Mutating an antibody Fv against dihydroneopterin aldolase

Our target is 7,8-dihydroneopterin aldolase from Bacteroidales: MQIELKQMKFYAYHGVMEQERKVGNNFLVDIGLETDAEQSVISDDLSDTISYADVFQIVQAEMQIPSKLLEHVCGRIISAIHERWETQVRSVDVRLAKLNPPFGGDVKEAAVRIKRVFQSV

Our starting Fv, numbered sequentially along each chain: VH: QVQLQQPGADLVRPGVSVKLSCKASGYTFTSYYMNWVKQRPGQGLEWIGMINTEDGSTRLSQKFKDKATLTVDKSSSTAYMQLSSPTSEDSAVYYCARSYDPTRALEYWGQGTLVTVSA VL: DIVLTQSPASLTVSLGQRATISCRASKSLPPEYPYFLEWYQQKPGQPPKLLIYRLPLLASGIPARFSGSGSRTDFTLTINPVEADDVATYYCQQIQDGLRTFGGGTKLEIK

A model of the two together, with the target as the first chain:
Amino acid sequence: MQIELKQMKFYAYHGVMEQERKVGNNFLVDIGLETDAEQSVISDDLSDTISYADVFQIVQAEMQIPSKLLEHVCGRIISAIHERWETQVRSVDVRLAKLNPPFGGDVKEAAVRIKRVFQSV
Amino acid sequence: QVQLQQPGADLVRPGVSVKLSCKASGYTFTSYYMNWVKQRPGQGLEWIGMINTEDGSTRLSQKFKDKATLTVDKSSSTAYMQLSSPTSEDSAVYYCARSYDPTRALEYWGQGTLVTVSA
Amino acid sequence: DIVLTQSPASLTVSLGQRATISCRASKSLPPEYPYFLEWYQQKPGQPPKLLIYRLPLLASGIPARFSGSGSRTDFTLTINPVEADDVATYYCQQIQDGLRTFGGGTKLEIK
């Protein structure tokens, strides 16, 4: 089963330039989760599913902490989601886009995408 | 299920080094950090340090740099903390606790080992 | 090193009321790091239990009557409403550069 959160918008302070970490920018986050937890398909029980509201709050918490590199932020988001659902999540796919990046070109966004697959114990 | 097993008690003579164990099960041992926490009877918690279970590198609080040595045995999924030259001030419960990385919470704890240093 | 000072040292409340526990840092935590403040609950004879991490996230299985807030030097754990199961000692902890420091603890009792 795949759970998706798309186009989550945040104002955040990630960037290699010091001014970026002071002024901030708009970011978009896309998340895809793969899970083996099929019980909610049958039970209609909230305890049998990964709450996308909880996923959003975890992403928000990591986005509030500045990093220089977007891949470092993606790594923190992946780690936070896997920590929260260690046994339920098979993979986390994160795309983090900085909108209107401040390097002088006419570029709509600069993005990093990382997918991590977790092995069972 | 994640479990951290610690012996319940250890009686130690002053000056004789003691090595406390924390055996992990239910997860990939080398993918997580192991932390150690001290609690004297009726008192608060003190973080001793952590070890990267993959490469054996450590971070210790300044207070414990000359007191504690952290090691691991990957083959048995066991973390160790050695107390050098124990005194009565080292009598405490010692917990091991797993963290996902150095900035993550101590989500899983052992039951603690009560170390008693006989006067 | 950052010292965390908790107040009060002991707190007695009635069931159903609000309990408020304070944690003060000896230095202002960097604006980007207030989210490295955590709260732990410890009952007698048990190891500590995580309540709040990445301020204000709740740990798995922790009821919403627990909440954390604060910034810079002043942080608060709120329990509202207080239930009988909440009798315990509560510790704040901060993480900076991979180093952790606990507060001195606050004991909660019910009258």

Nothing here is measured at the bench; every structure and every effect on binding is a model's prediction.

Round 1. VH R98E with VH Y100S makes predicted binding far weaker. In the starting design, R98 of CDR-H3 forms a salt bridge with target E86, while Y100 lies against target S79, H82 and E83 and hydrogen-bonds to H82. The variant has no reliable placement on the target. Glutamate would face a like charge and serine lacks the ring's surface, so either could be responsible.

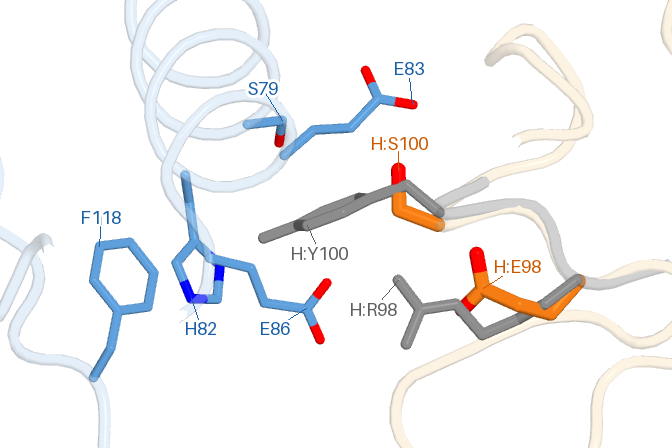
VH R98E and Y100S overlaid on the earlier pose near target S79, H82, E83 and E86, with old side chains gray, new ones orange and target residues blue. Dashes in these pictures mark polar contacts in a single prediction; some don't hold up in repeat predictions, and the text doesn't count them.

Round 2. VH G26K with VL Y53H: a better binder, by prediction. G26, in CDR-H1, grazes target V121, and framework Y53 brushes target I58, E83 and R84. Neither replacement holds a lasting contact, so the contacts leave the gain unexplained. We carry both into the working design.

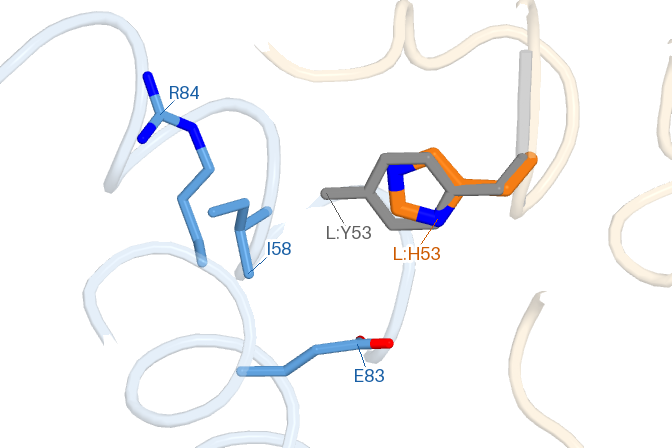
VL Y53H beside target I58, E83 and R84.

Round 3. For VH R98W, VH Y100K and VL Y33F, computed binding is far lower. The model cannot settle on a pose. Y33, in CDR-L1, has no regular contact to lose, so suspicion falls on CDR-H3: tryptophan cannot pair its charge with target E86, and lysine gives up the flat ring against target H82.

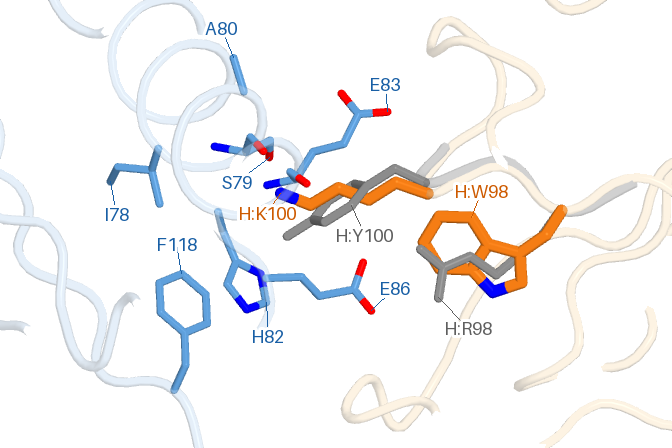
VH R98W and Y100K overlaid on the earlier pose near target S79, H82, E83 and E86.

Round 4. Next comes VH E107R; relative to the working design, predicted binding improves. E107, in CDR-H3, puts a negative charge close to target E83. Arginine instead rests against E83 and forms a salt bridge with it. Turning repulsion into attraction probably explains the gain, even though VL E32 loses its packing against target P66. We keep R107.

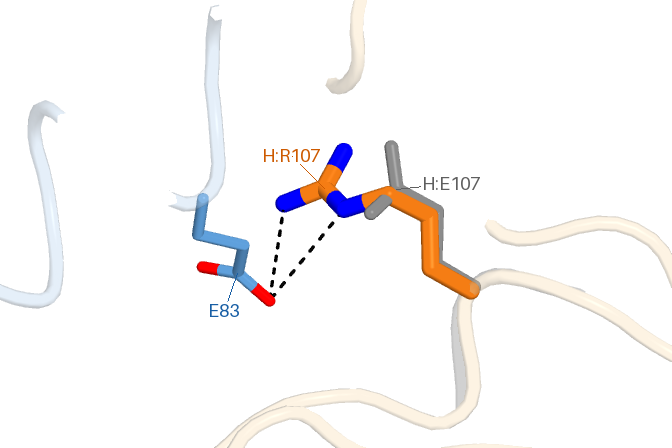
VH E107R beside target E83.

Round 5. VH Y108H with VL S60W makes predicted binding little different. Position 108 in CDR-H3 only skims target E86 as either residue, and position 60 in CDR-L2 meets target R84 as either serine or tryptophan. Meanwhile, VH R104 and R107 lose their packing on target E83, and VL L57 on target Q57. The bigger side chain finds no new partner, and we keep neither mutation.

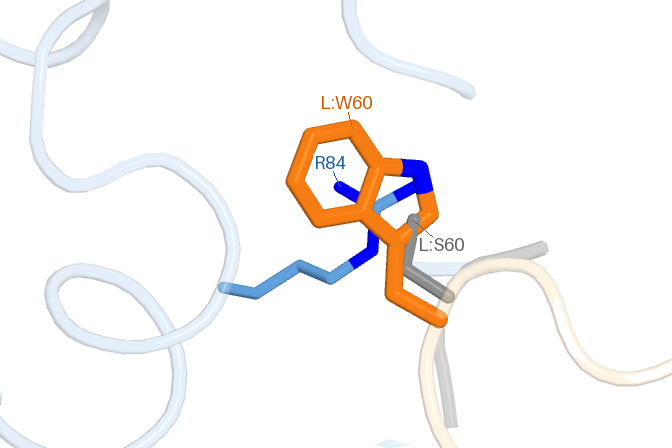
VL S60W beside target R84.

Round 6. VH A105P: essentially no change in modelled binding. Alanine at this CDR-H3 position hardly reaches target E83, whereas the proline ring sits against it. An added contact need not bring a gain, and the working design stays as it is.

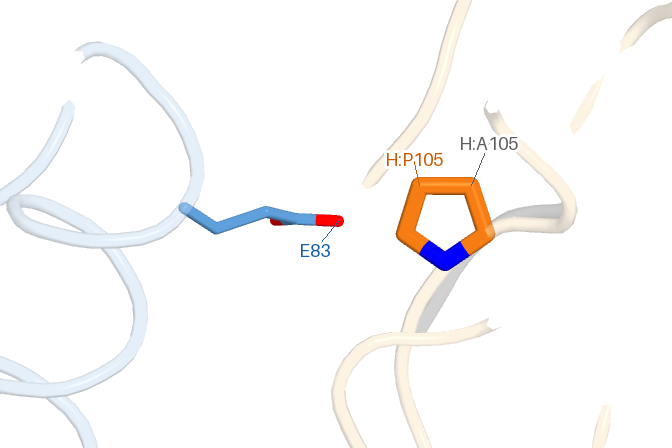
VH A105P beside target E83.

Round 7. For VH R98Y with VL E32R, predicted binding is much lower. The salt bridge to target E86 disappears and the Fv shifts. VH Y32 lets go of E86 too, and VH Y100 trades its hydrogen bond to target H82 for a backbone hydrogen bond with S79. VH F29 now meets target H82 and F118, evidently without making up the loss. In CDR-L1, E32 brushes target I65 and P66, and R32 only I65. I suspect the missing arginine at VH 98, though this pair cannot isolate it.

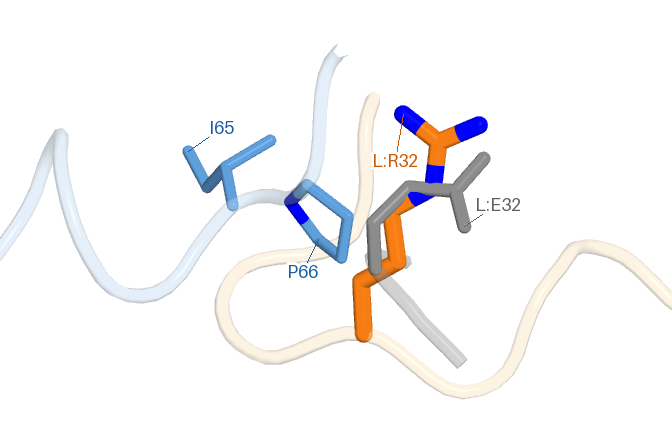
VL E32R beside target I65 and P66.

Round 8. We turn to VH Y27E with VH R107E; against the working design, computed binding deteriorates sharply. No dependable pose remains. R107E gives up the salt bridge and restores the like charge by target E83. But our earlier designs dock with E107, so that is unlikely to be the whole story. Y27 only grazes target V121, yet replacing its ring with a charge may unsettle CDR-H1.

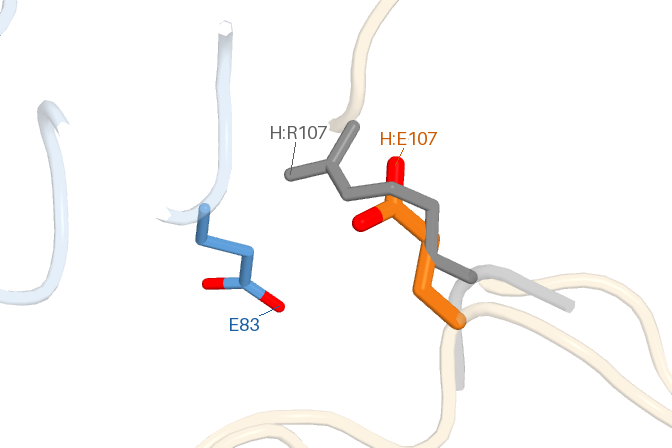
VH R107E beside target E83.

Round 9. VL Y35F, R54N and L57Y together make predicted binding far weaker. In the working design, Y35 of CDR-L1 lies against target Q64 and I65. In CDR-L2, R54 forms a salt bridge with target E62 and touches I65, while L57 nestles against target Q57, I58 and A61. The variant cannot be placed with confidence. Asparagine removes the charge, and tyrosine may crowd the helix, but we cannot apportion the blame.

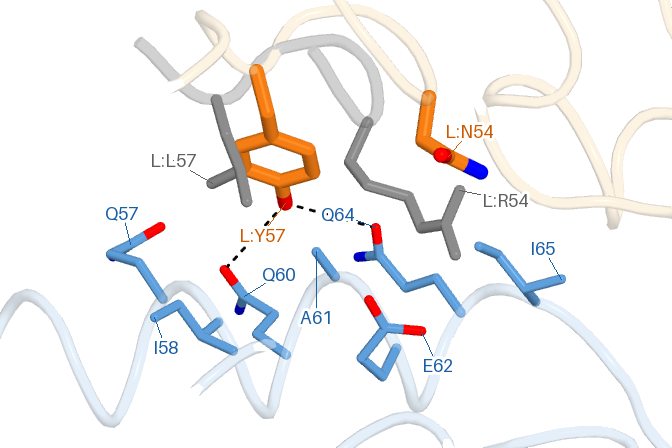
VL R54N and L57Y near target Q57, I58, A61, E62 and I65.

Round 10. VH Y108H with VL Y35K and F36G: a worse binder, the model predicts. Position 108 again just skims target E86. K35 preserves the packing on target Q64 and I65 and hydrogen-bonds to Q64, and VL E32 regains target P66. Glycine, however, loses the contact F36 makes with I65. Uncovering that hydrophobic side chain is a plausible cost, though F36G is not tested alone.

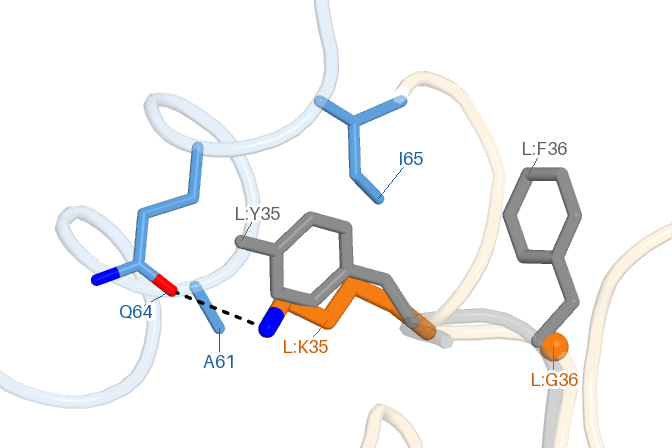
VL Y35K and F36G near target A61, Q64 and I65.

Round 11. For VH A105P with VL H53Y and P56L, predicted binding is higher. P105 again sits against target E83, and the restored Y53 lightly touches target I58, E83 and R84. Position 56, in CDR-L2, makes no persistent contact before or after. Since A105P alone changes little in round 6, the gain seems to need one or both VL mutations, perhaps through loop shape. All three enter the working design.

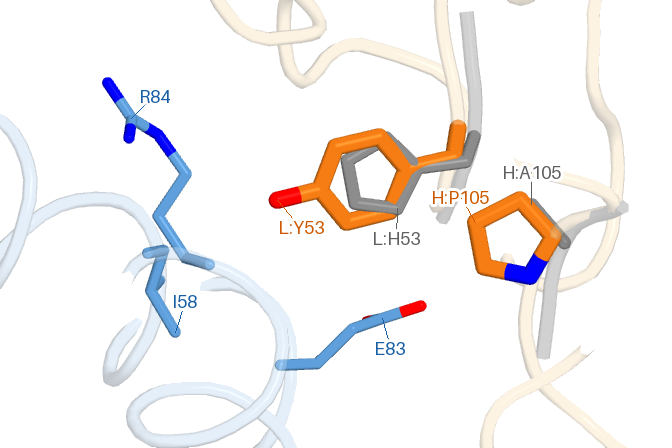
VL H53Y and VH A105P near target I58, E83 and R84.

Round 12. Now take VH R98H, VH Y100V and VL L57F; compared with the working design, expected binding deteriorates greatly. The model finds no convincing pose. Histidine is shorter than arginine and mostly neutral, a poor partner for target E86. Valine cannot hydrogen-bond to target H82 through its side chain, and phenylalanine may fit badly against target Q57, I58 and A61. Any of these could contribute.

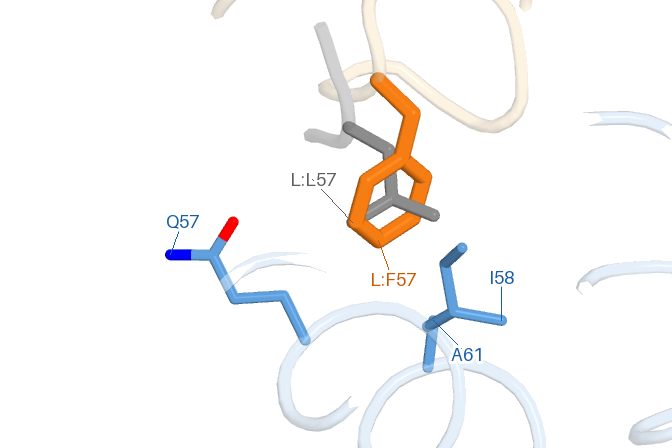
VL L57F beside target Q57, I58 and A61.

Round 13. VH R98L, VH R104G and VL F36W make predicted binding far weaker. Look at what R104 does from CDR-H3 in the working design: it forms salt bridges with target E62 and E83, hydrogen-bonds to the backbone of R76, and lies along S79, A80 and E83. Glycine offers no side chain for this, leucine offers no charge for target E86, and tryptophan adds bulk by target I65. With all three, the pose becomes uncertain.

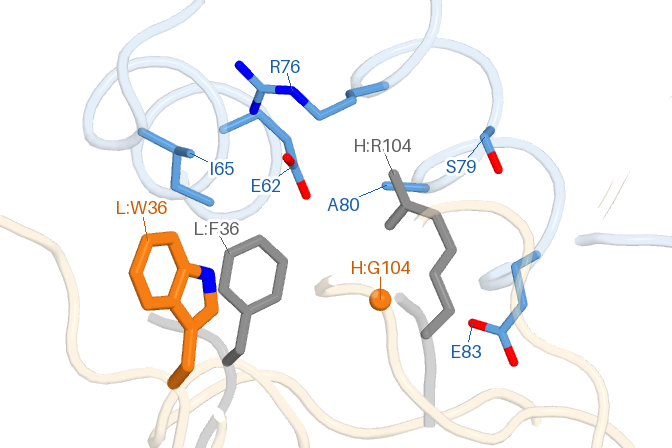
VH R104G and VL F36W near target E62, I65, R76, S79, A80 and E83.

Round 14. VH R104K: a much worse binder in the prediction. This mutation stands alone and keeps the positive charge, yet no trustworthy pose survives. The likely reason is that arginine's broad guanidinium group can engage target E62, E83 and the R76 backbone together, which lysine's shorter chain and single amino group cannot match.

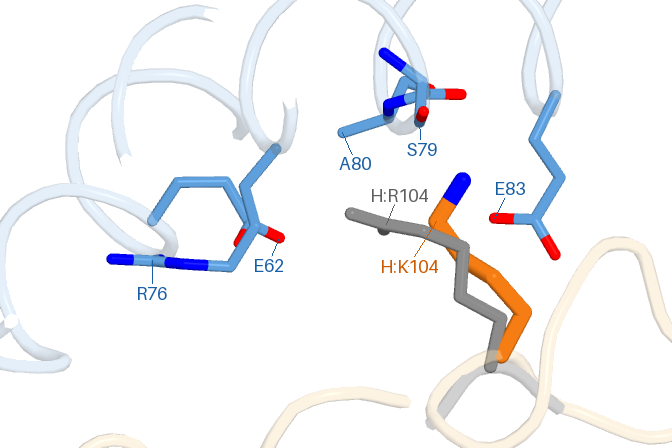
VH R104K overlaid on the earlier pose near target E62, R76, S79, A80 and E83.

Our best design overall is the one from round 11, with VH G26K, A105P and E107R and VL P56L. It has a confidently modelled interface and is predicted to bind far better than the start.

Here is its sequence: VH: QVQLQQPGADLVRPGVSVKLSCKASKYTFTSYYMNWVKQRPGQGLEWIGMINTEDGSTRLSQKFKDKATLTVDKSSSTAYMQLSSPTSEDSAVYYCARSYDPTRPLRYWGQGTLVTVSA VL: DIVLTQSPASLTVSLGQRATISCRASKSLPPEYPYFLEWYQQKPGQPPKLLIYRLLLLASGIPARFSGSGSRTDFTLTINPVEADDVATYYCQQIQDGLRTFGGGTKLEIK

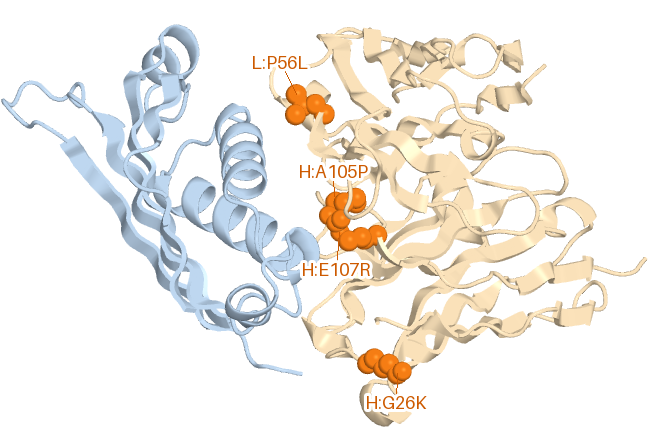
The whole final complex, with the target pale blue, the Fv pale orange and side chains that differ from the start as orange spheres.

So what does this target want? The predictions favor positive side chains facing its glutamates: VH R104 between E62 and E83, VH R107 at E83, VH R98 at E86 and VL R54 at E62. Single mutations give the clearest evidence, favoring arginine over lysine at VH 104 and over glutamate at VH 107. Every variant lacking VH R98 fares far worse in the model, though each carries other mutations.

Around those charges, the predictions favor tyrosines that both pack and hydrogen-bond, with VH Y100 at target H82 and VH Y32 at E86. They also favor covering the target's helix and the loop after it, with VL L57 on I58 and A61, and VL Y35 and F36 on Q64 and I65. Support for these choices comes from contacts and combined mutations, so it is less direct. What they argue against is putting acidic residues beside the target's glutamates, stripping away the interface's aromatic rings, and assuming that more bulk, or any side chain of the same charge, will serve.